User: The target is a gamma-glutamylcyclotransferase AIG2-like domain-containing protein from Verrucomicrobiota.

Target sequence: MSSQFLFAYGTLKSDQPEHAQHCTPPISVTPAQAPGTLWRLREGYPILEIDPAATVLDASKDLAADWQNALELEQAGDAPNQAGKWIEGELFEYPLDNRVLHKMDTWENFIPGVKSPYQRRVIWVKDHTGADRIAWAYVCYSPPNWATMLQETSWKG

Starting minibinder: SNYFADITEMELEILLEQIILNFPDRDPDEIERRLYRAKENGTIDELLRELGMGPGHSRAVVRWKAEQLQ

In silico complex, binder last:
């Protein structure tokens, strides 16, 4: 039984008021961490900045094919050592269905091939046991210039 | 609240395009009518939330995209 996972760190975390309306209900929700830095946009939303070395692959139009490719890369390689902060979030488990992230993509303004301040990528994370896993996440390599760096490792809202 | 007060015509065109791209199964003329009605009424923020369009659709992001075109 194959599943795919999304790392949620911001407005769509399970304790956030927008979660139920904008997420397909996940099979499971468990704590997780990703290496990076949170930035607050002036409008009151977060963006997660990561080192490009933490990226496994970029999203295409074919979610299921992307995840299968990412699993092959996971099996073939090791998570890179990441210095710095670890950001608290959640892993959302989903079936391998091309439509399960559609609402979240709309919420985050992600369209494959369209320029935006952040993009959906498969990245290395740590699951609740501390093991290295891969997950989808909405991330940037460089925060927009109107963002303010947060010292906190968890988005509170 | 109206974060899109004084939205420029270029910004409005960019926002319209983003909505159309996010809803390829919907009639783009209907989307346009809804957006322009929301602009007239000062309710673009409410329209975006109704459509499930969150932080990636902020006025600041629209402006950033407009600047990329120059």
């Amino acid at each position: 039984m194959s599943s795919q996972f999304l790392f949620a760190y911001g407005t769509l975390k399970s304790d956030q008021p927008e979660h139920a309306q904008h997420c397909t209900p996940p099979i499971s929700v468990t704590p997780a961490q990703a290496p990076g830095t949170l930035w607050r946009l002036r409008e009151g939303y977060p963006i997660l900045e990561i080192d490009p070395a933490a990226t496994v692959l970029d999203a295409s139009k074919d979610l299921a094919a992307d995840w299968q490719n990412a699993l092959e890369l996971e099996q073939a390689g090791d998570a890179p050592n990441q210095a710095g902060k670890w950001i608290e979030g959640e892993l959302f488990e989903y079936p391998l269905d091309n439509r399960v992230l559609h609402k979240m993509d709309t919420w985050e303004n992600f369209i494959p091939g369209v320029k935006s301040p952040y993009q959906r990528r498969v990245i290395w994370v740590k699951d609740h046991t501390g093991a290295d896993r891969i997950a989808w996440a909405y991330v940037c390599y460089s925060p927009p210039n109107w963002a303010t760096m947060l010292q906190e490792t968890s988005w509170k809202g | 609240s109206n974060y899109f007060a004084d939205i420029t015509e270029m910004e409005l065109e960019i926002l319209l395009e983003q909505i159309i791209l996010n809803f390829p199964d919907r009639d783009p003329d209907e989307i346009e009518r809804r957006l322009y009605r929301a602009k007239e009424n000062g309710t673009i923020d409410e329209l975006l939330r109704e459509l499930g369009m969150g932080p990636g659709h902020s006025r600041a992001v629209v402006r950033w995209k407009a600047e990329q075109l120059q």

Advisor: All structures and binding effects discussed here are predicted by computation, not measured in a laboratory.

User: The first step is L51P, in the binder's third helix. What happens?

Advisor: It ranks far worse than the starting design, which remains the template. L51 only grazes target T106, yet with proline the binder cannot be placed reliably. Proline lacks a backbone NH, so it probably disturbs the helix.

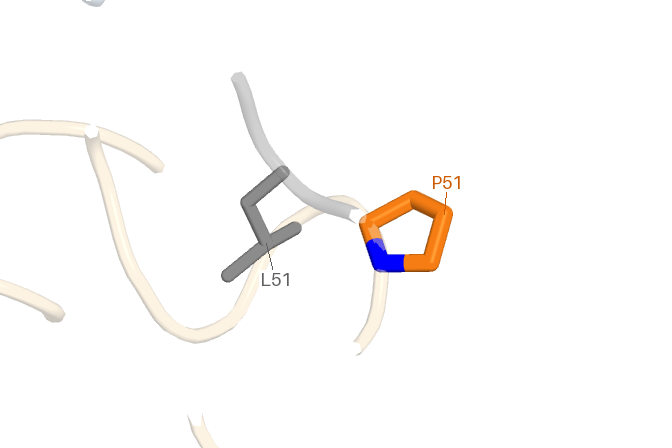
Close-up of L51P, with the old side chain gray and the new one orange; target residues, blue in the close-ups, are too distant to appear here. Each close-up shows one of several predicted models, with close polar atoms joined by dashes; a bond that most other predictions lack is treated as absent in the text.

User: What about L21I, in helix 1?

Advisor: Predicted binding is reduced, so leucine stays. Both side chains rest against target I111, but binder K65 loses its hydrogen bond to the target's K115 backbone. Isoleucine branches closer to the backbone, which may suit this helix less well.

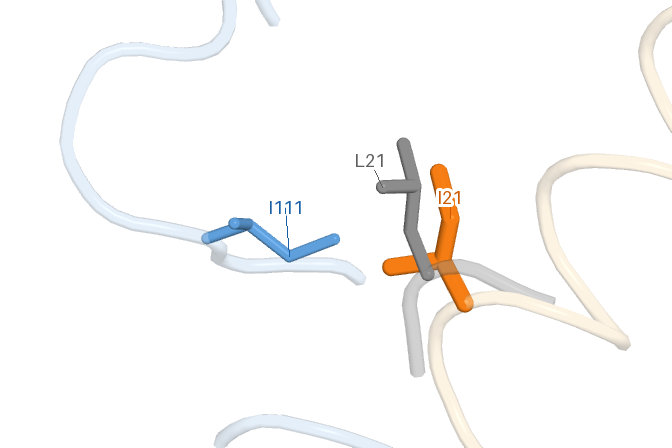
L21I beside target I111.

User: And N22D, next door?

Advisor: Computed binding drops sharply, and the mutation is discarded. N22 lightly brushes target D105, T106, N109 and I111, whereas the aspartate variant has no dependable bound position. A negative charge near D105 is a plausible cause.

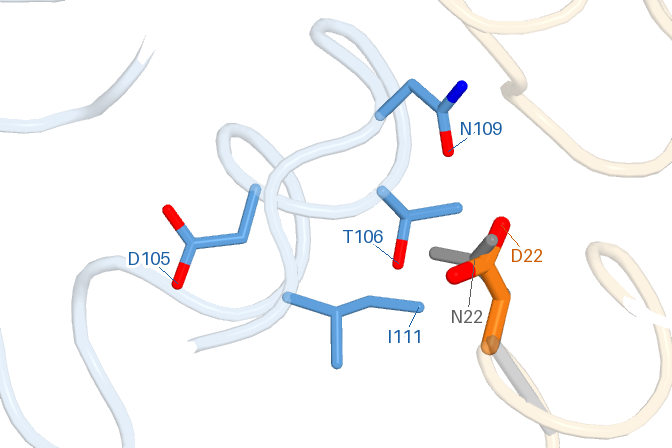
N22D laid onto the earlier design's pose, with target D105, T106, N109 and I111.

User: How does N22H fare?

Advisor: It ranks better and becomes the template. Histidine turns glancing contacts into real packing against target T106, N109 and I111, and hydrogen bonds to N109. Its ring seems to fill this partly polar patch without bringing a negative charge.

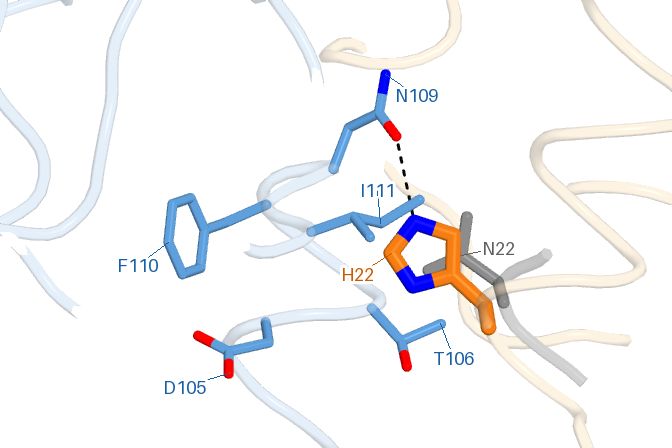
N22H among target D105, T106, N109, F110 and I111.

User: What does Q18N+K65Q do, in helices 1 and 4?

Advisor: Predicted binding is improved, and both mutations join the template. Binder N18 settles against target I111, which Q18 only skims. Q65 keeps the lysine's hydrogen bond to the target's K115 backbone, while binder G52 loses a backbone bond to target W107. Closer packing or less positive charge near K115 could help, but neither mutation is tested alone.

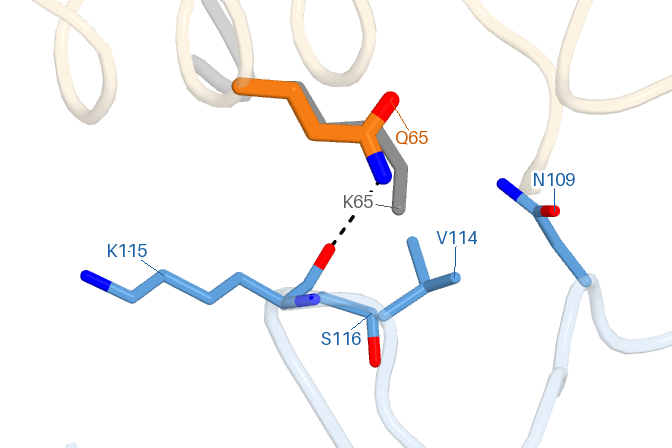
K65Q with target N109, V114, K115 and S116.

User: How about L21Y+P55Q?

Advisor: The pair is predicted to be neutral, so the template stands. Y21 touches target P112 as well as I111. At the start of helix 4, Q55 keeps proline's contacts with target Y45 and W107 and adds hydrogen bonds to T11, W107, E108 and Y118. The backbone bond from binder G54 to W107 gives way to one from G56. The richer network brings no net gain, perhaps because burying polar groups costs them their bonds to water.

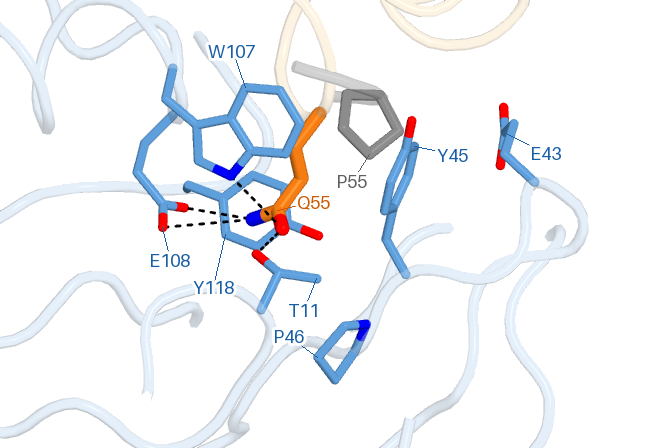
P55Q with target T11, E43, Y45, P46, W107, E108 and Y118.

User: What comes of H22K+G52L?

Advisor: This step ranks far worse and is not kept. K22 still lies against target T106 and N109, but loses I111 and trades the N109 hydrogen bond for one to the F110 backbone. In the binder loop before helix 4, L52, like glycine, makes only faint contacts, including target T106 and W107. Losing the histidine ring or straining the loop could be responsible.

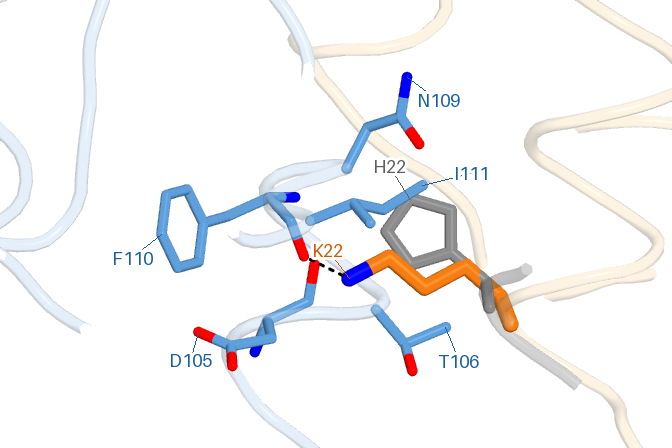
H22K near target D105, T106, N109, F110 and I111.

User: And W64L, in helix 4?

Advisor: It is predicted to be strongly deleterious, so tryptophan stays. W64 spreads across target K115, S116, P117 and W146, whereas leucine scarcely reaches W146. This surface of target loops appears to need a broad ring that a smaller hydrophobic side chain cannot replace.

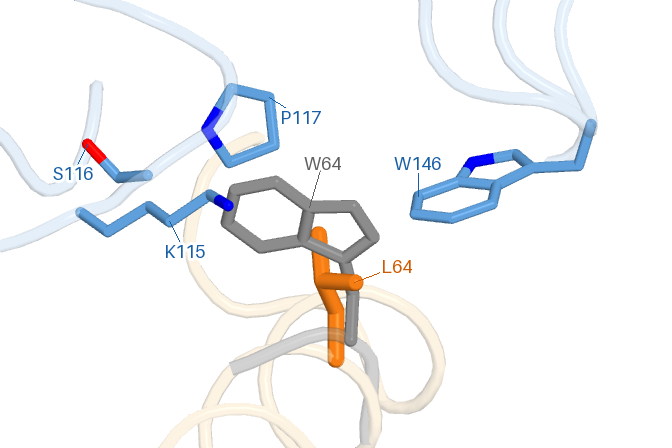
W64L with target K115, S116, P117 and W146.

User: What happens with G56P, near the start of that helix?

Advisor: Computed binding goes up, and P56 enters the template. Glycine's backbone hydrogen bond to target N109 is replaced by proline packing against E43 and Y45. The interface also rearranges: binder Y3 meets target E43, and the backbones of binder H22 and G52 bond to target H102 and W107, respectively. Binder H57 gives up its bonds to target T106 and N109. Proline is generally tolerated in a helix's first turn, so it likely adds contact here with little strain.

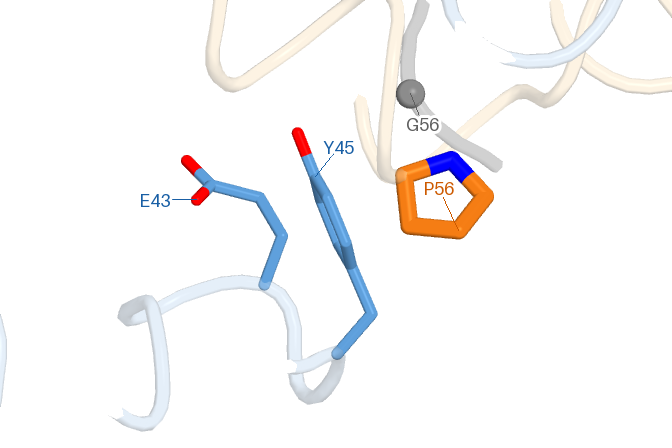
G56P with target E43 and Y45, the old binder laid onto the new pose.

User: What does L21M give?

Advisor: Predicted binding is unchanged, and the template keeps leucine. Methionine holds the contact with target I111 and extends to V114, but the longer reach has no evident benefit.

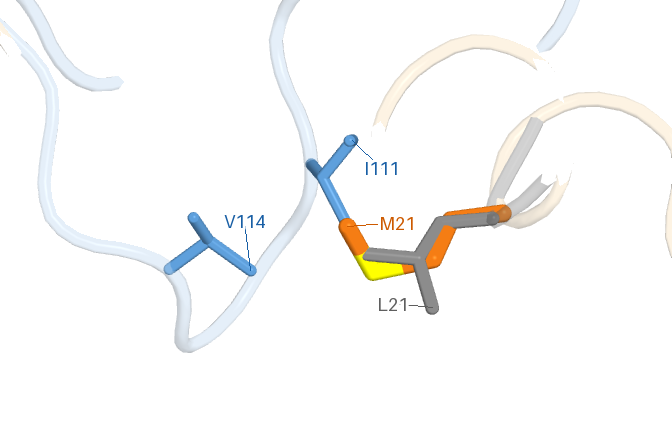
L21M beside target I111 and V114.

User: How does R49E+H57S compare?

Advisor: It ranks about the same and is not carried forward. In helix 3, R49 forms a salt bridge with target E18, while E49 finds no lasting partner. In helix 4, H57 contacts target T11, Y45, W107 and E108. Serine loses T11 but retains Y45 and E108 and bonds to the W107 backbone, which may compensate.

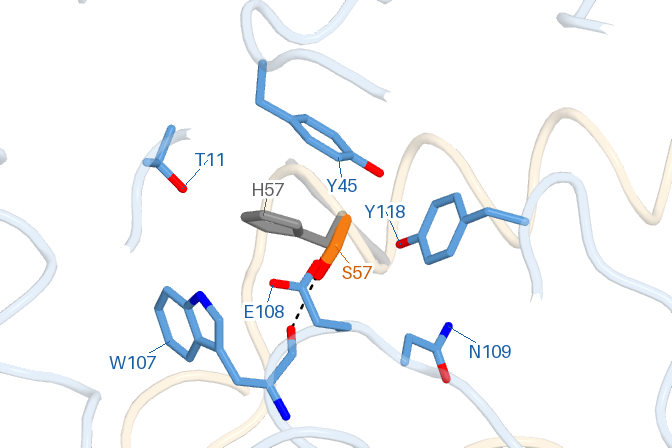
H57S with target T11, Y45, W107, E108, N109 and Y118.

User: What about P55Y+V61G, both in helix 4?

Advisor: Predicted binding is greatly reduced, leaving the template as it is. P55 leans on target W107, but tyrosine makes no stable target contact. V61 nestles against target N109, P117 and Y118, while glycine hardly meets N109 and P117 and may also loosen the helix. Both positions lose packing, so the blame cannot be assigned to one.

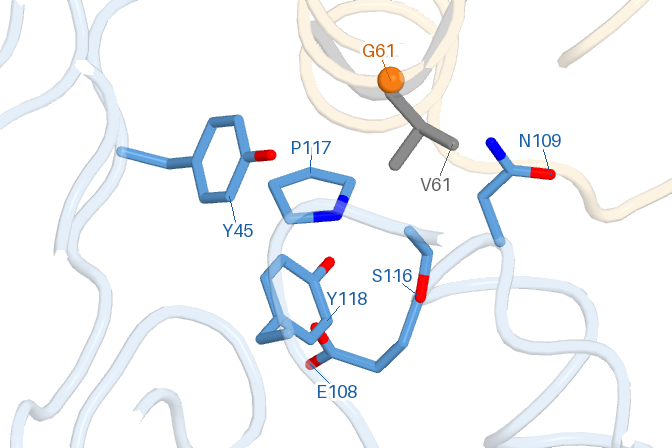
V61G with target Y45, E108, N109, S116, P117 and Y118.

User: And N18M+P56G?

Advisor: Computed binding goes down steeply, and neither mutation is kept. M18 adds target V114 to the existing I111 contact. G56 recovers its backbone bond to target N109 but gives up E43 and Y45, and binder Y3 and M53 lose their packing too. Undoing the earlier proline gain probably contributes, though methionine may share the cost.

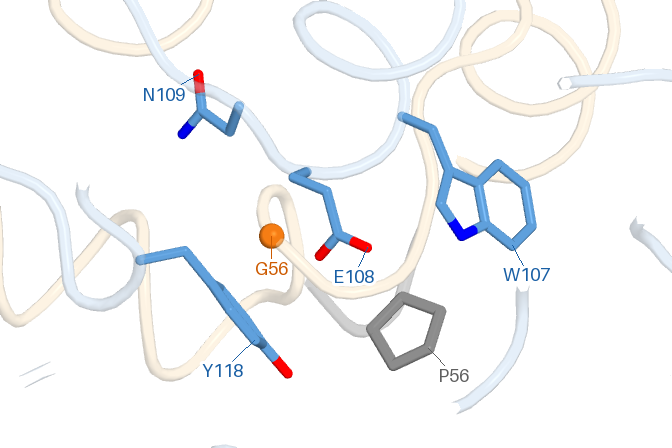
P56G with target W107, E108, N109 and Y118, the old binder laid onto the new pose.

User: What does R49E do by itself?

Advisor: It is predicted to be neutral, so R49 remains. The salt bridge to target E18 disappears, as do the hydrogen bonds from binder H22 to target H102 and from binder H57 to target T11. The bridge apparently adds little, as is common for charge pairs exposed to water.

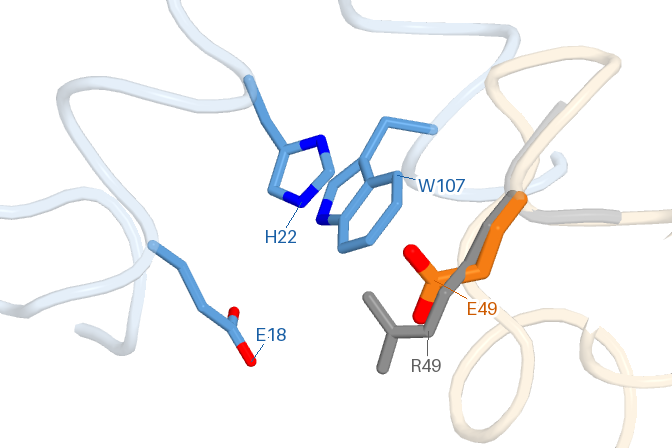
R49E with the target's E18, H22 and W107.

User: And the uncharged R49Q?

Advisor: It ranks level with the template, which stays. Glutamine also lets go of target E18, with the same losses elsewhere. Positive, negative and neutral side chains fare alike, suggesting that charge matters little here.

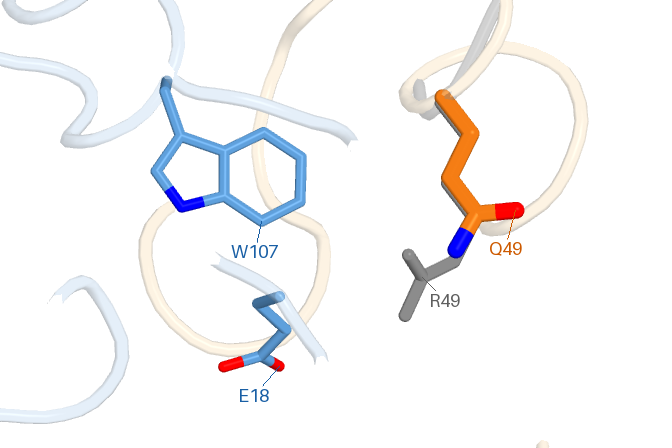
R49Q with target E18 and W107.

User: How does P56R fare?

Advisor: Computed binding holds steady, and proline is retained. Arginine preserves the packing against target E43 and Y45, bonds to the G44 backbone and forms a salt bridge with E18. Meanwhile, binder R49 loses its own bridge to E18, and binder Y3 leaves E43. Since proline and arginine rank alike, their shared contact with E43 and Y45 may matter more than rigidity.

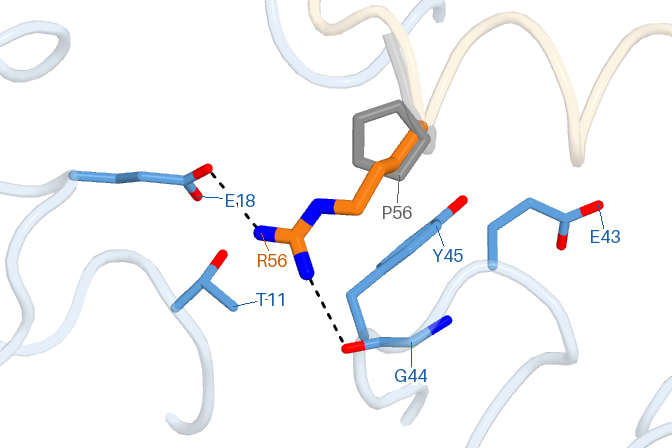
P56R with target T11, E18, E43, G44 and Y45.

User: Which design is best overall?

Advisor: The template carrying Q18N+N22H+G56P+K65Q. It ranks far better than the start, and its interface is predicted with confidence.

Final sequence: SNYFADITEMELEILLENIILHFPDRDPDEIERRLYRAKENGTIDELLRELGMGPPHSRAVVRWQAEQLQ

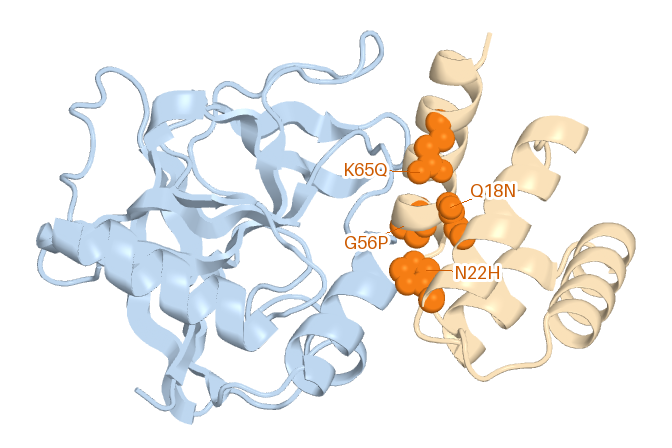
The whole final complex, with the target pale blue, the binder pale orange and side chains that differ from the start as orange spheres.

User: So what does this target want from a binder?

Advisor: The predictions favor close packing from binder helices 1 and 4. In helix 1, that means histidine at 22, against target N109 and I111, and leucine or methionine at 21, against I111. In helix 4, it means tryptophan at 64, across target K115 to P117, and a side chain at 56 that reaches target E43 and Y45, as proline and arginine do. Binder N18 and Q65 are favored as a pair. Keeping P55 and V61 also looks sensible, though that evidence comes from combined mutations.

The predictions disfavor proline at 51 in helix 3, aspartate at 22, isoleucine at 21, leucine at 64, glycine at 56 and the H22K+G52L pair. They are indifferent to the charge at 49, and extra hydrogen bonds or salt bridges do not by themselves ensure better computed binding.